# Mutations in an antibody Fv modelled against a Clp ATPase C-terminal domain-containing protein

The target was a Clp ATPase C-terminal domain-containing protein from Actinomycetes.

Target sequence: MRITLTVTDTARSWLADAGYDPVFGARPLRRLVQTAIGDPLTRELLAGTVRDGDNVLVDVTPNQHGLAVRKA

Starting Fv, numbered sequentially along each chain: VH: QVQLVQSGAEVKKPGASVKVSCRASGYSFTNALFSWVRQAPGQGLEWMGWIIVSDDDIDYSQKLQGRVTMTTDTSTNTVYMELRTLQSDDTAVYYCARNPLGGRRRRGPSNKMVWGQGTTVTVSS VL: DVVMTQSPLSLPVTLGQPASISCRSSQSLLFILGIELLNWFQQGPGQSPRRLIYKASDRASGVPDRFSGSGSGTDFTLKISRVEAEDVGVYYCMQSRSDRYTFGGGTKVEIK

Predicted structure:
Amino acid sequence: MRITLTVTDTARSWLADAGYDPVFGARPLRRLVQTAIGDPLTRELLAGTVRDGDNVLVDVTPNQHGLAVRKA
Amino acid sequence: QVQLVQSGAEVKKPGASVKVSCRASGYSFTNALFSWVRQAPGQGLEWMGWIIVSDDDIDYSQKLQGRVTMTTDTSTNTVYMELRTLQSDDTAVYYCARNPLGGRRRRGPSNKMVWGQGTTVTVSS
Amino acid sequence: DVVMTQSPLSLPVTLGQPASISCRSSQSLLFILGIELLNWFQQGPGQSPRRLIYKASDRASGVPDRFSGSGSGTDFTLKISRVEAEDVGVYYCMQSRSDRYTFGGGTKVEIK
């Protein structure tokens, strides 16, 4: 499956703040990315709103409590 | 405020086992990674393993794999490290350390890494 | 396992002068989102360790701004801009890029 992800600067900042952990390791960071990006993307793929070959934007939700994925 | 209080010093004979406890007070016991680190006399720090409490996800150092077991007891907010088949070069101070896992910065408790006071384990015949 | 090599092993410094500690890893510590998974710890005499730096350059809470970290890939540096008496102790780098964390051998900082 080929999906191009563009992560906005605000989404990158949100992830850095949400993932604050003084001994942050690869596995905990991978989990944060899965829950914040991977799971929403999976929902959009299952719903058919994102498909193979799409460009996808990852940005902070309006309420700033998470990230949203949408077709660009 | 999170504090980590470890069990007291232990003296063991070669071949025995030791189980060190690390009791967390404060909140966020289940949303945390706990590490065990030891330091032999006059030596540097040696990482032993970590456990993520909420998922029971664990990894051990390659050197200690097969001899070490880490467990948790959420009813007492305690993490345990058991080291089996002790030898004299296992003599060390054993530290537990807690790291908060990710989450919303504004809503989380203190995100400072916290270390226990250390537990001296002496292995001698 | 990722091998972490620190230099120097001993670093005598004059109060008020800068100090610099090097850490080199056997593998790149770069991870997703451009994050370098390199940490620095300080251990004063008779004390438990404490974290100074995470993500190669981010200061932990309560760490004075005279401490700074830099570097990327396999080469990292901890700097103390003006050494104070309370900075005496042993400094360790540690990688958390691998699921099996490893420490450097330590650098003893002492006042000469």

All structures were modelled, and every binding outcome was predicted from the modelled interface, not measured.

## CDR-H3 and the light-chain loops

Variant 1 carried heavy p.Asn99Ser / light p.Phe31Tyr. In the starting template, the asparagine lay against target Val23, and the phenylalanine against target Ala26, Leu29 and Arg30. The pair was predicted to be neutral and was not retained. Heavy Ser99 met target Phe24 instead, while light Tyr31 kept only the Ala26 and Leu29 contacts, suggesting rearrangement without net gain.

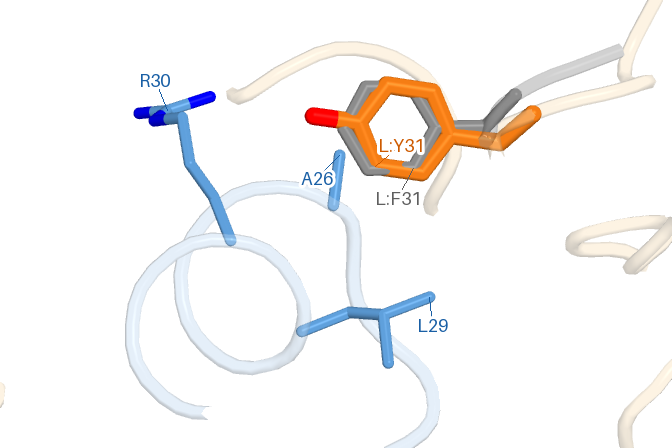
Light p.Phe31Tyr beside target Ala26, Leu29 and Arg30, with the old side chain gray, the new one orange and the target blue. These views use one predicted model apiece and draw its polar contacts as dashes; the text goes by what most predictions agree on, which may be fewer bonds.

Variant 2 combined light p.Phe31Tyr / p.Lys55Leu / p.Asp58Tyr. The phenylalanine occupied the patch just described, the lysine grazed target Ala16, and the aspartate had no stable partner. Predicted affinity was essentially unchanged, and the template stood. Light Leu55 and Tyr58 both reached target Ala16, and the leucine also met Val23. Lost packing of light Tyr31 with target Arg30, and of light Ile32 with target Leu29, may have offset these gains.

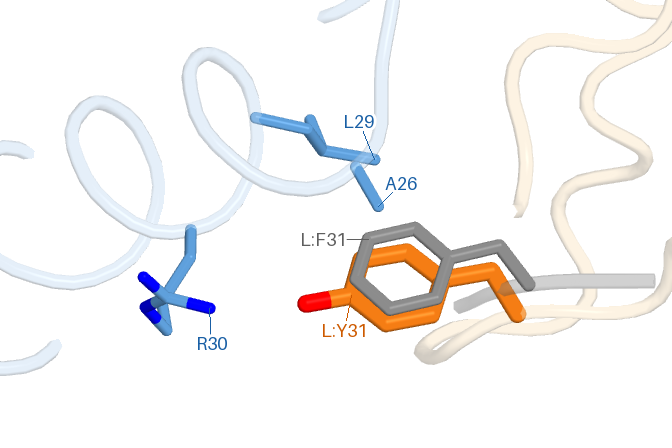
Light p.Phe31Tyr with target Ala26, Leu29 and Arg30.

In variant 3, heavy p.Ile58Glu / p.Asn99Gln replaced an isoleucine without lasting target contact and the asparagine beside target Val23. It scored level with the template and was set aside. Heavy Glu58 found no partner, and heavy Gln99 met target Phe24, as serine had. Position 99 appeared to tolerate polar side chains of different lengths.

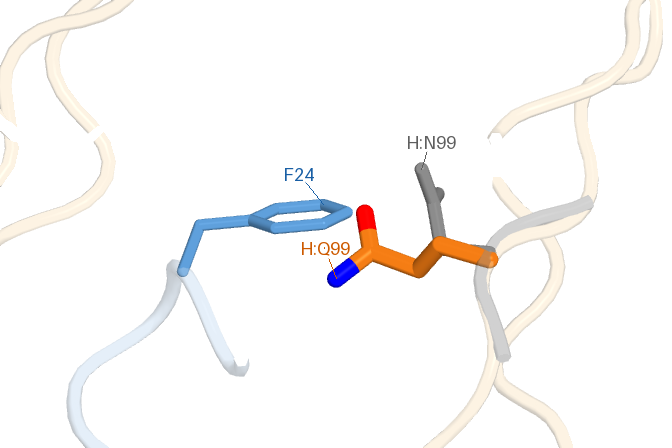
Heavy p.Asn99Gln near target Phe24, with the old binder superposed on the new pose.

Variant 4, heavy p.Pro100Thr / light p.Leu33Ile, altered residues resting on target Pro22 and Leu15, respectively. It was predicted to leave binding about the same and was not adopted. Heavy Thr100 traded the proline's packing for a backbone hydrogen bond to target Asp21, perhaps an even exchange, while light Ile33 preserved the hydrophobic contact.

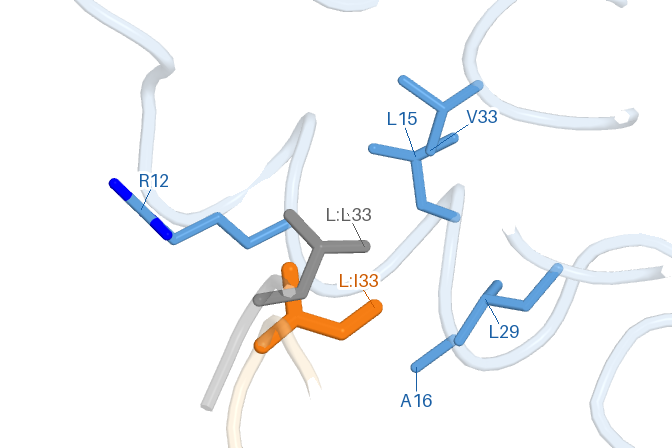
Light p.Leu33Ile among target Arg12, Leu15, Leu29 and Val33.

Variant 5 introduced heavy p.Met113Asp at the base of CDR-H3, where methionine touched target Val23. The mutation was predicted to improve binding, and this variant became the template. The aspartate only brushed target Phe24, but the binder shifted: heavy Pro100 met target Phe24, heavy Arg104 met target Tyr20, and heavy Gly103 formed a main-chain hydrogen bond with target Asp21. The benefit probably came from this reseating of the loop.

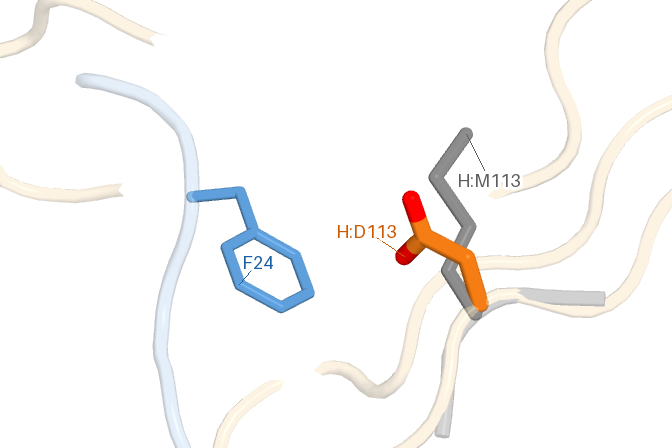
Heavy p.Met113Asp near target Phe24, with the old binder superposed on the new pose.

## The CDR-H3 loop and the target's arginine patch

Variant 6 carried heavy p.Gly102Ala / light p.Tyr54Trp / light p.Asp99Gln. The glycine skimmed target residues 20–23 and Leu32, the tyrosine lay on target Pro22 and Phe24, and the aspartate formed salt bridges with target Arg27 and Arg30. Predicted affinity decreased sharply, and the template was kept. The binder could not be placed reliably, so contacts offered no explanation. Crowding by larger side chains and loss of charge pairing were both plausible.

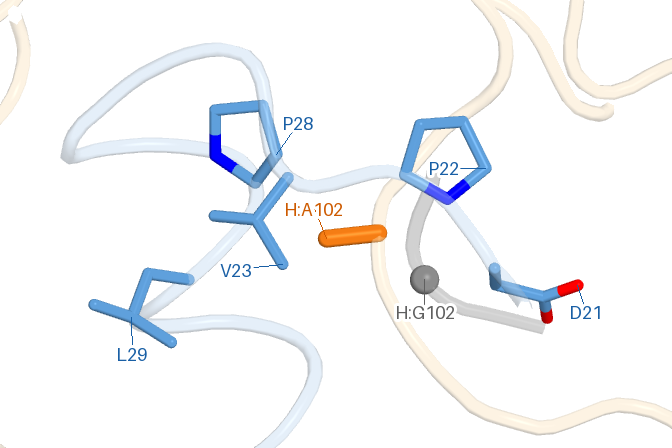
Heavy p.Gly102Ala with target Asp21, Pro22, Val23, Pro28 and Leu29.

In variant 7, light p.Phe31Asp replaced the ring lying across target Ala26, Leu29 and Arg30. It was a poorer predicted binder and was dropped. Of those partners the aspartate retained only Leu29, and heavy Arg105 lost hydrogen bonds to the target backbone at Asp17 and Ala18. Despite the nearby arginine, this patch seemed to prefer a broad aromatic surface to a small acid.

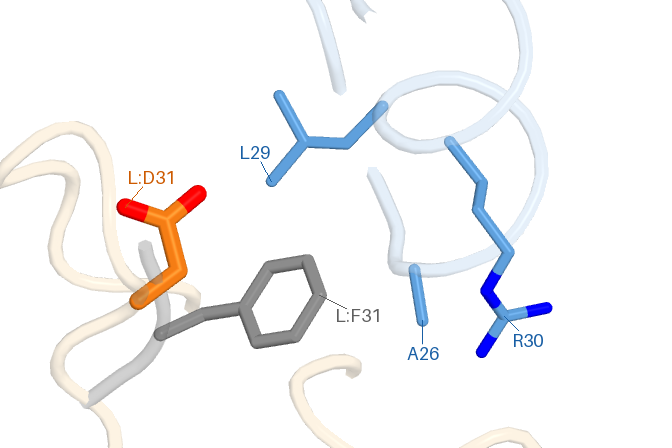
Light p.Phe31Asp beside target Ala26, Leu29 and Arg30.

Variant 8, heavy p.Gly102Asp / light p.Asp99Ser, changed the glycine skirting the target loop and the aspartate paired with target Arg27 and Arg30. It scored far below the template and was discarded. No dependable complex emerged to show why. Serine cannot form salt bridges, and an acid might fit poorly near target Asp21, but neither effect was isolated.

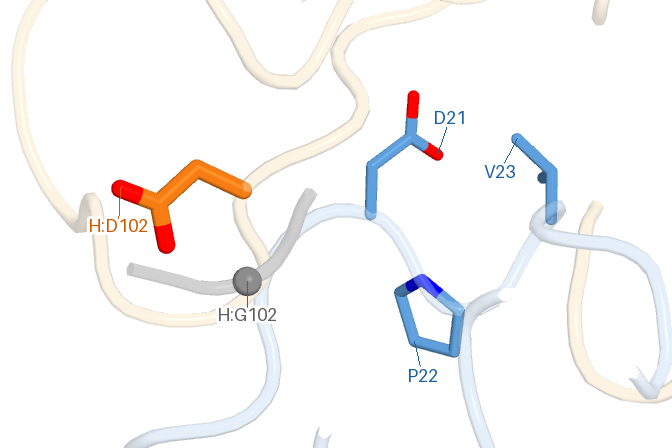
Heavy p.Gly102Asp with target Asp21, Pro22 and Val23.

Variant 9 comprised heavy p.Arg104Met / heavy p.Ser110Thr / light p.Asp99Ser. The arginine touched target Tyr20 and hydrogen-bonded to the target His65 backbone, the serine bonded to target Asp21, and the aspartate held the same salt bridges. The set was predicted to impair binding and was not kept. Its binding geometry was again uncertain. All three unresolved complexes lacked light Asp99, which implicated that charge without proving its role.

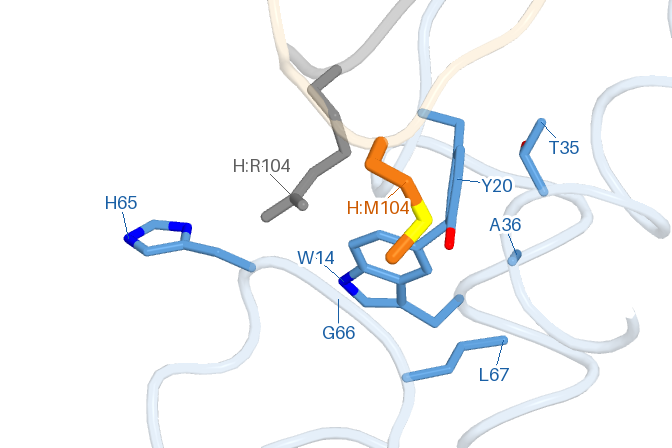
Heavy p.Arg104Met among target Trp14, Tyr20, Thr35 and His65.

Variant 10 carried heavy p.Ser110Thr alone, at the serine bonded to target Asp21. It was predicted to be neutral, leaving the template in place. Threonine made no persistent target contact, so the serine's bond appeared dispensable, and the other two mutations more likely explained variant 9.

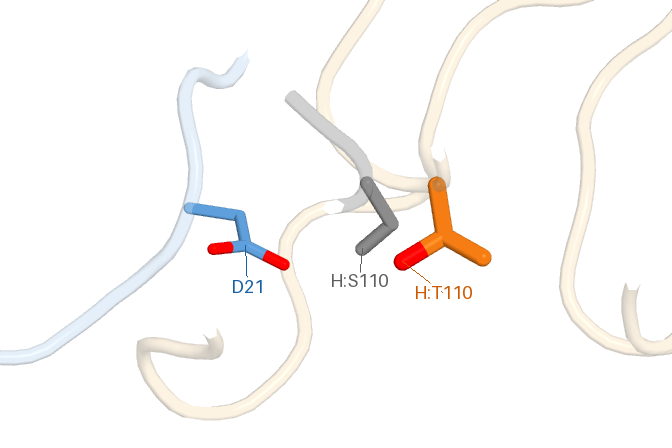
Heavy p.Ser110Thr near target Asp21.

Variant 11 replaced the same partner of target Asp21 through heavy p.Ser110Asp. Predicted affinity held steady, and the mutation was not retained. The new residue made a backbone hydrogen bond to Asp21 while bringing like charges together, effects that may have cancelled.

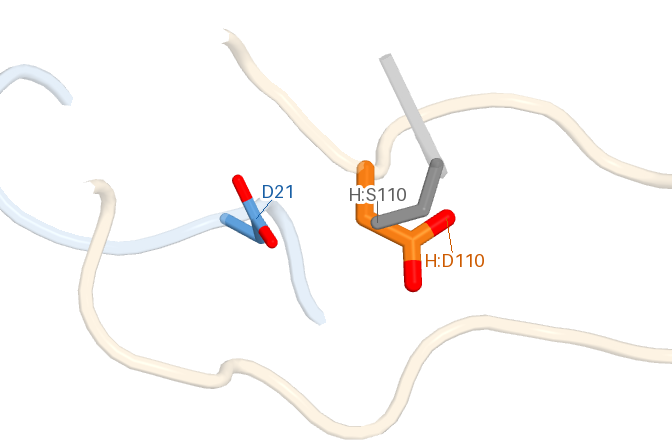
Heavy p.Ser110Asp near target Asp21.

## The light chain around target Ala16 and Asp17

Variant 12 paired light p.Phe31Tyr / p.Asp58Tyr. The phenylalanine covered target Ala26, Leu29 and Arg30, and in this template the aspartate sat near the like-charged target Asp17. Predicted affinity increased, and both mutations entered the template. Light Tyr31 kept the ring's contacts and hydrogen-bonded to target Arg30. Light Tyr58 rested on target Asp17, whose salt bridge passed from light Lys55 to heavy Arg105. The added bond and relief of repulsion probably helped. Both mutations had appeared in the neutral variant 2, but with light Leu55 and before the binder shifted.

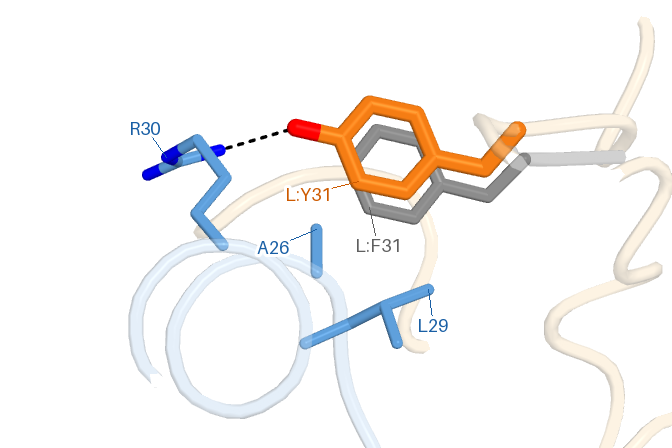
Light p.Phe31Tyr alongside target Ala26, Leu29 and Arg30.

In variant 13, heavy p.Gly103Thr / light p.Lys55Leu changed residues that hydrogen-bonded to the target backbone at Asp21 and Ala16, respectively. The combination was predicted to be deleterious and was dropped. Light Leu55 lay against target Ala16, but the binder moved and heavy Thr103 scarcely reached target Asp21. Heavy Arg104 and Arg105 also lost bonds to the target backbone. A branched residue replacing glycine may have distorted CDR-H3.

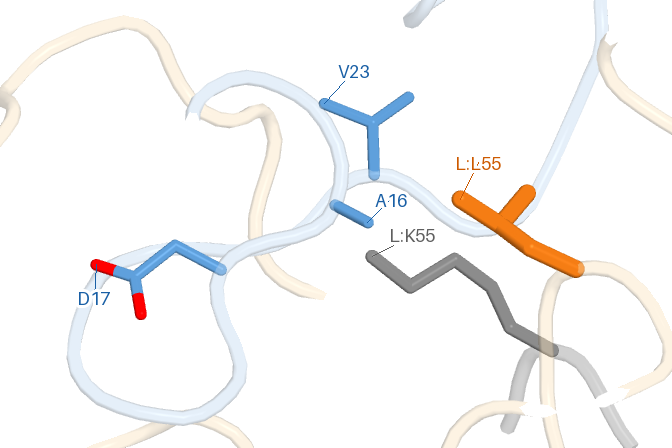
Light p.Lys55Leu with target Ala16, Asp17 and Val23.

Variant 14 carried heavy p.Asp57Glu / heavy p.Asn99Thr / light p.Tyr54Val. The aspartate paired with target Arg27, the asparagine touched target Phe24, and the tyrosine spanned target Pro22 and Phe24. This was a much poorer predicted binder, and the template stood. Glutamate preserved the salt bridge, but threonine disengaged and valine reached only Pro22. Several CDR-H3 bonds to target Asp17 and Asp21 also disappeared. Reduced packing around Phe24 was a likely contributor.

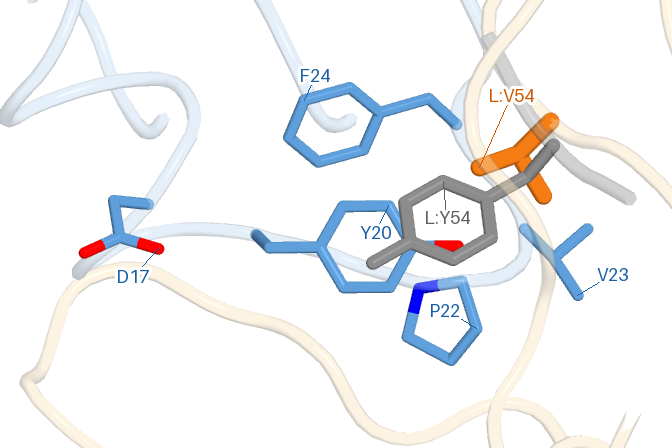
Light p.Tyr54Val among target Asp17, Tyr20, Pro22 and Phe24.

Variant 15, light p.Tyr54Leu / p.Tyr58Asp / p.Asp99Lys, altered the ring on target Pro22 and Phe24, the ring on target Asp17, and the acid paired with target Arg27 and Arg30. It was predicted to impair binding severely and was discarded. The model gave no trustworthy contacts, although both new charges would have faced like charges in the template's orientation.

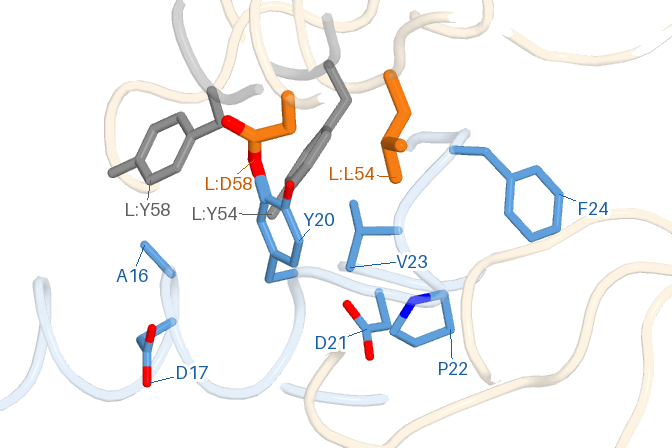
Light p.Tyr54Leu / p.Tyr58Asp with target Ala16, Asp17, Pro22 and Phe24.

Variant 16 combined heavy p.Asn111Ile / light p.Ile35Leu / light p.Lys55Leu. The asparagine touched and hydrogen-bonded to target Asp21, the isoleucine met target Leu29, and the lysine bonded to the target Ala16 backbone. It scored far above the template and replaced it. Heavy Ile111 stayed against target Asp21, light Leu35 reached target Arg12 as well as Leu29, and light Leu55 covered target Ala16. The main-chain bond with target Asp21 moved from heavy Gly103 to Arg104. Better nonpolar fit may have contributed, but no mutation was isolated, and light Leu55 had also occurred in neutral and deleterious combinations.

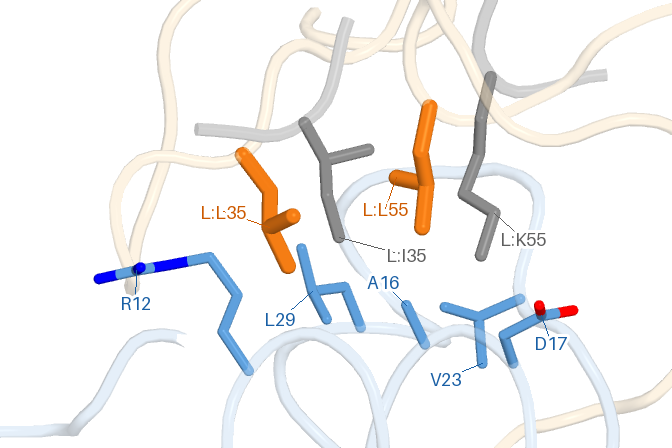
Light p.Ile35Leu / p.Lys55Leu with target Arg12, Ala16, Asp17, Val23 and Leu29.

Variant 17 comprised heavy p.Gly103Ala / light p.Tyr54Gly / light p.Tyr58Glu. The glycine made only glancing contacts. Light Tyr54 lay on target Pro22 and Phe24 and hydrogen-bonded to target Asp17 and the Ala16 backbone, while light Tyr58 covered those last two residues. The set was predicted to be strongly deleterious and was not adopted. The binder shifted, heavy Ala103 remained peripheral, light Gly54 lost contact, and light Glu58 kept only target Ala16. Removing both rings and placing an acid near target Asp17 probably undermined this surface.

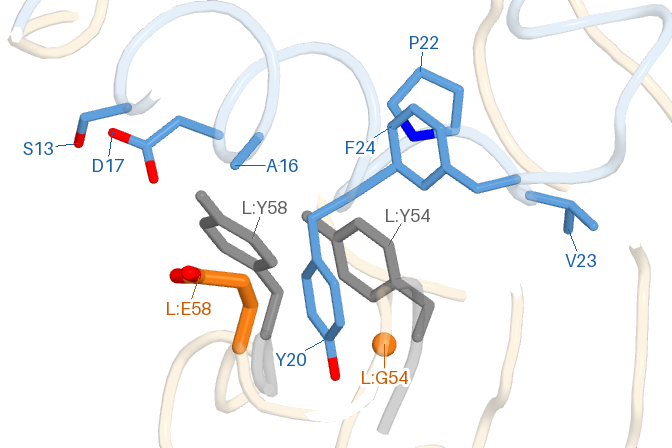
Light p.Tyr54Gly / p.Tyr58Glu with target Ala16, Asp17, Pro22 and Phe24.

## The interface as a whole

Variant 16 was the best design and a far better predicted binder than the starting Fv. It carried heavy p.Asn111Ile / p.Met113Asp and light p.Phe31Tyr / p.Ile35Leu / p.Lys55Leu / p.Asp58Tyr, and its interface was modelled with confidence.

Final sequence: VH: QVQLVQSGAEVKKPGASVKVSCRASGYSFTNALFSWVRQAPGQGLEWMGWIIVSDDDIDYSQKLQGRVTMTTDTSTNTVYMELRTLQSDDTAVYYCARNPLGGRRRRGPSIKDVWGQGTTVTVSS VL: DVVMTQSPLSLPVTLGQPASISCRSSQSLLYILGLELLNWFQQGPGQSPRRLIYLASYRASGVPDRFSGSGSGTDFTLKISRVEAEDVGVYYCMQSRSDRYTFGGGTKVEIK

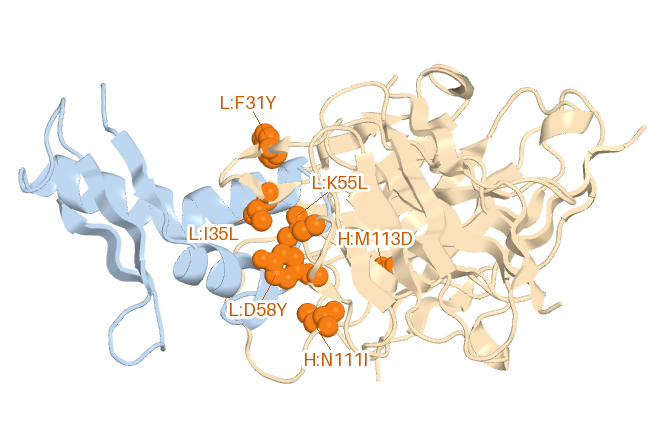
The final complex, with the target pale blue, the binder pale orange and side chains differing from the start as orange spheres.

The predictions favored aromatic residues at three light-chain positions: Tyr31 against target Ala26, Leu29 and Arg30, framework Tyr54 against target Pro22 and Phe24, and Tyr58 against target Ala16 and Asp17. Aliphatic light residues 32, 33, 35 and 37 covered the hydrophobic surface around target Leu29 and Val33. Heavy Ile111 with light Leu35 and Leu55 was favored as a set.

Acidic side chains suited the target's arginines, with heavy Asp57 and light Asp99 facing Arg27, and heavy Asp55 facing Arg31. In CDR-H3, Asp113 was favored over methionine, apparently indirectly, while heavy arginines 104–106 hydrogen-bonded to the target backbone. Heavy position 110 tolerated both substitutions tried.

The predictions argued against an acid at light position 31. They also disfavored every variant that replaced heavy Gly102, heavy Gly103, light Tyr54 or light Asp99, or returned an acid to light position 58. Those mutations always came with others, so their individual costs remained uncertain.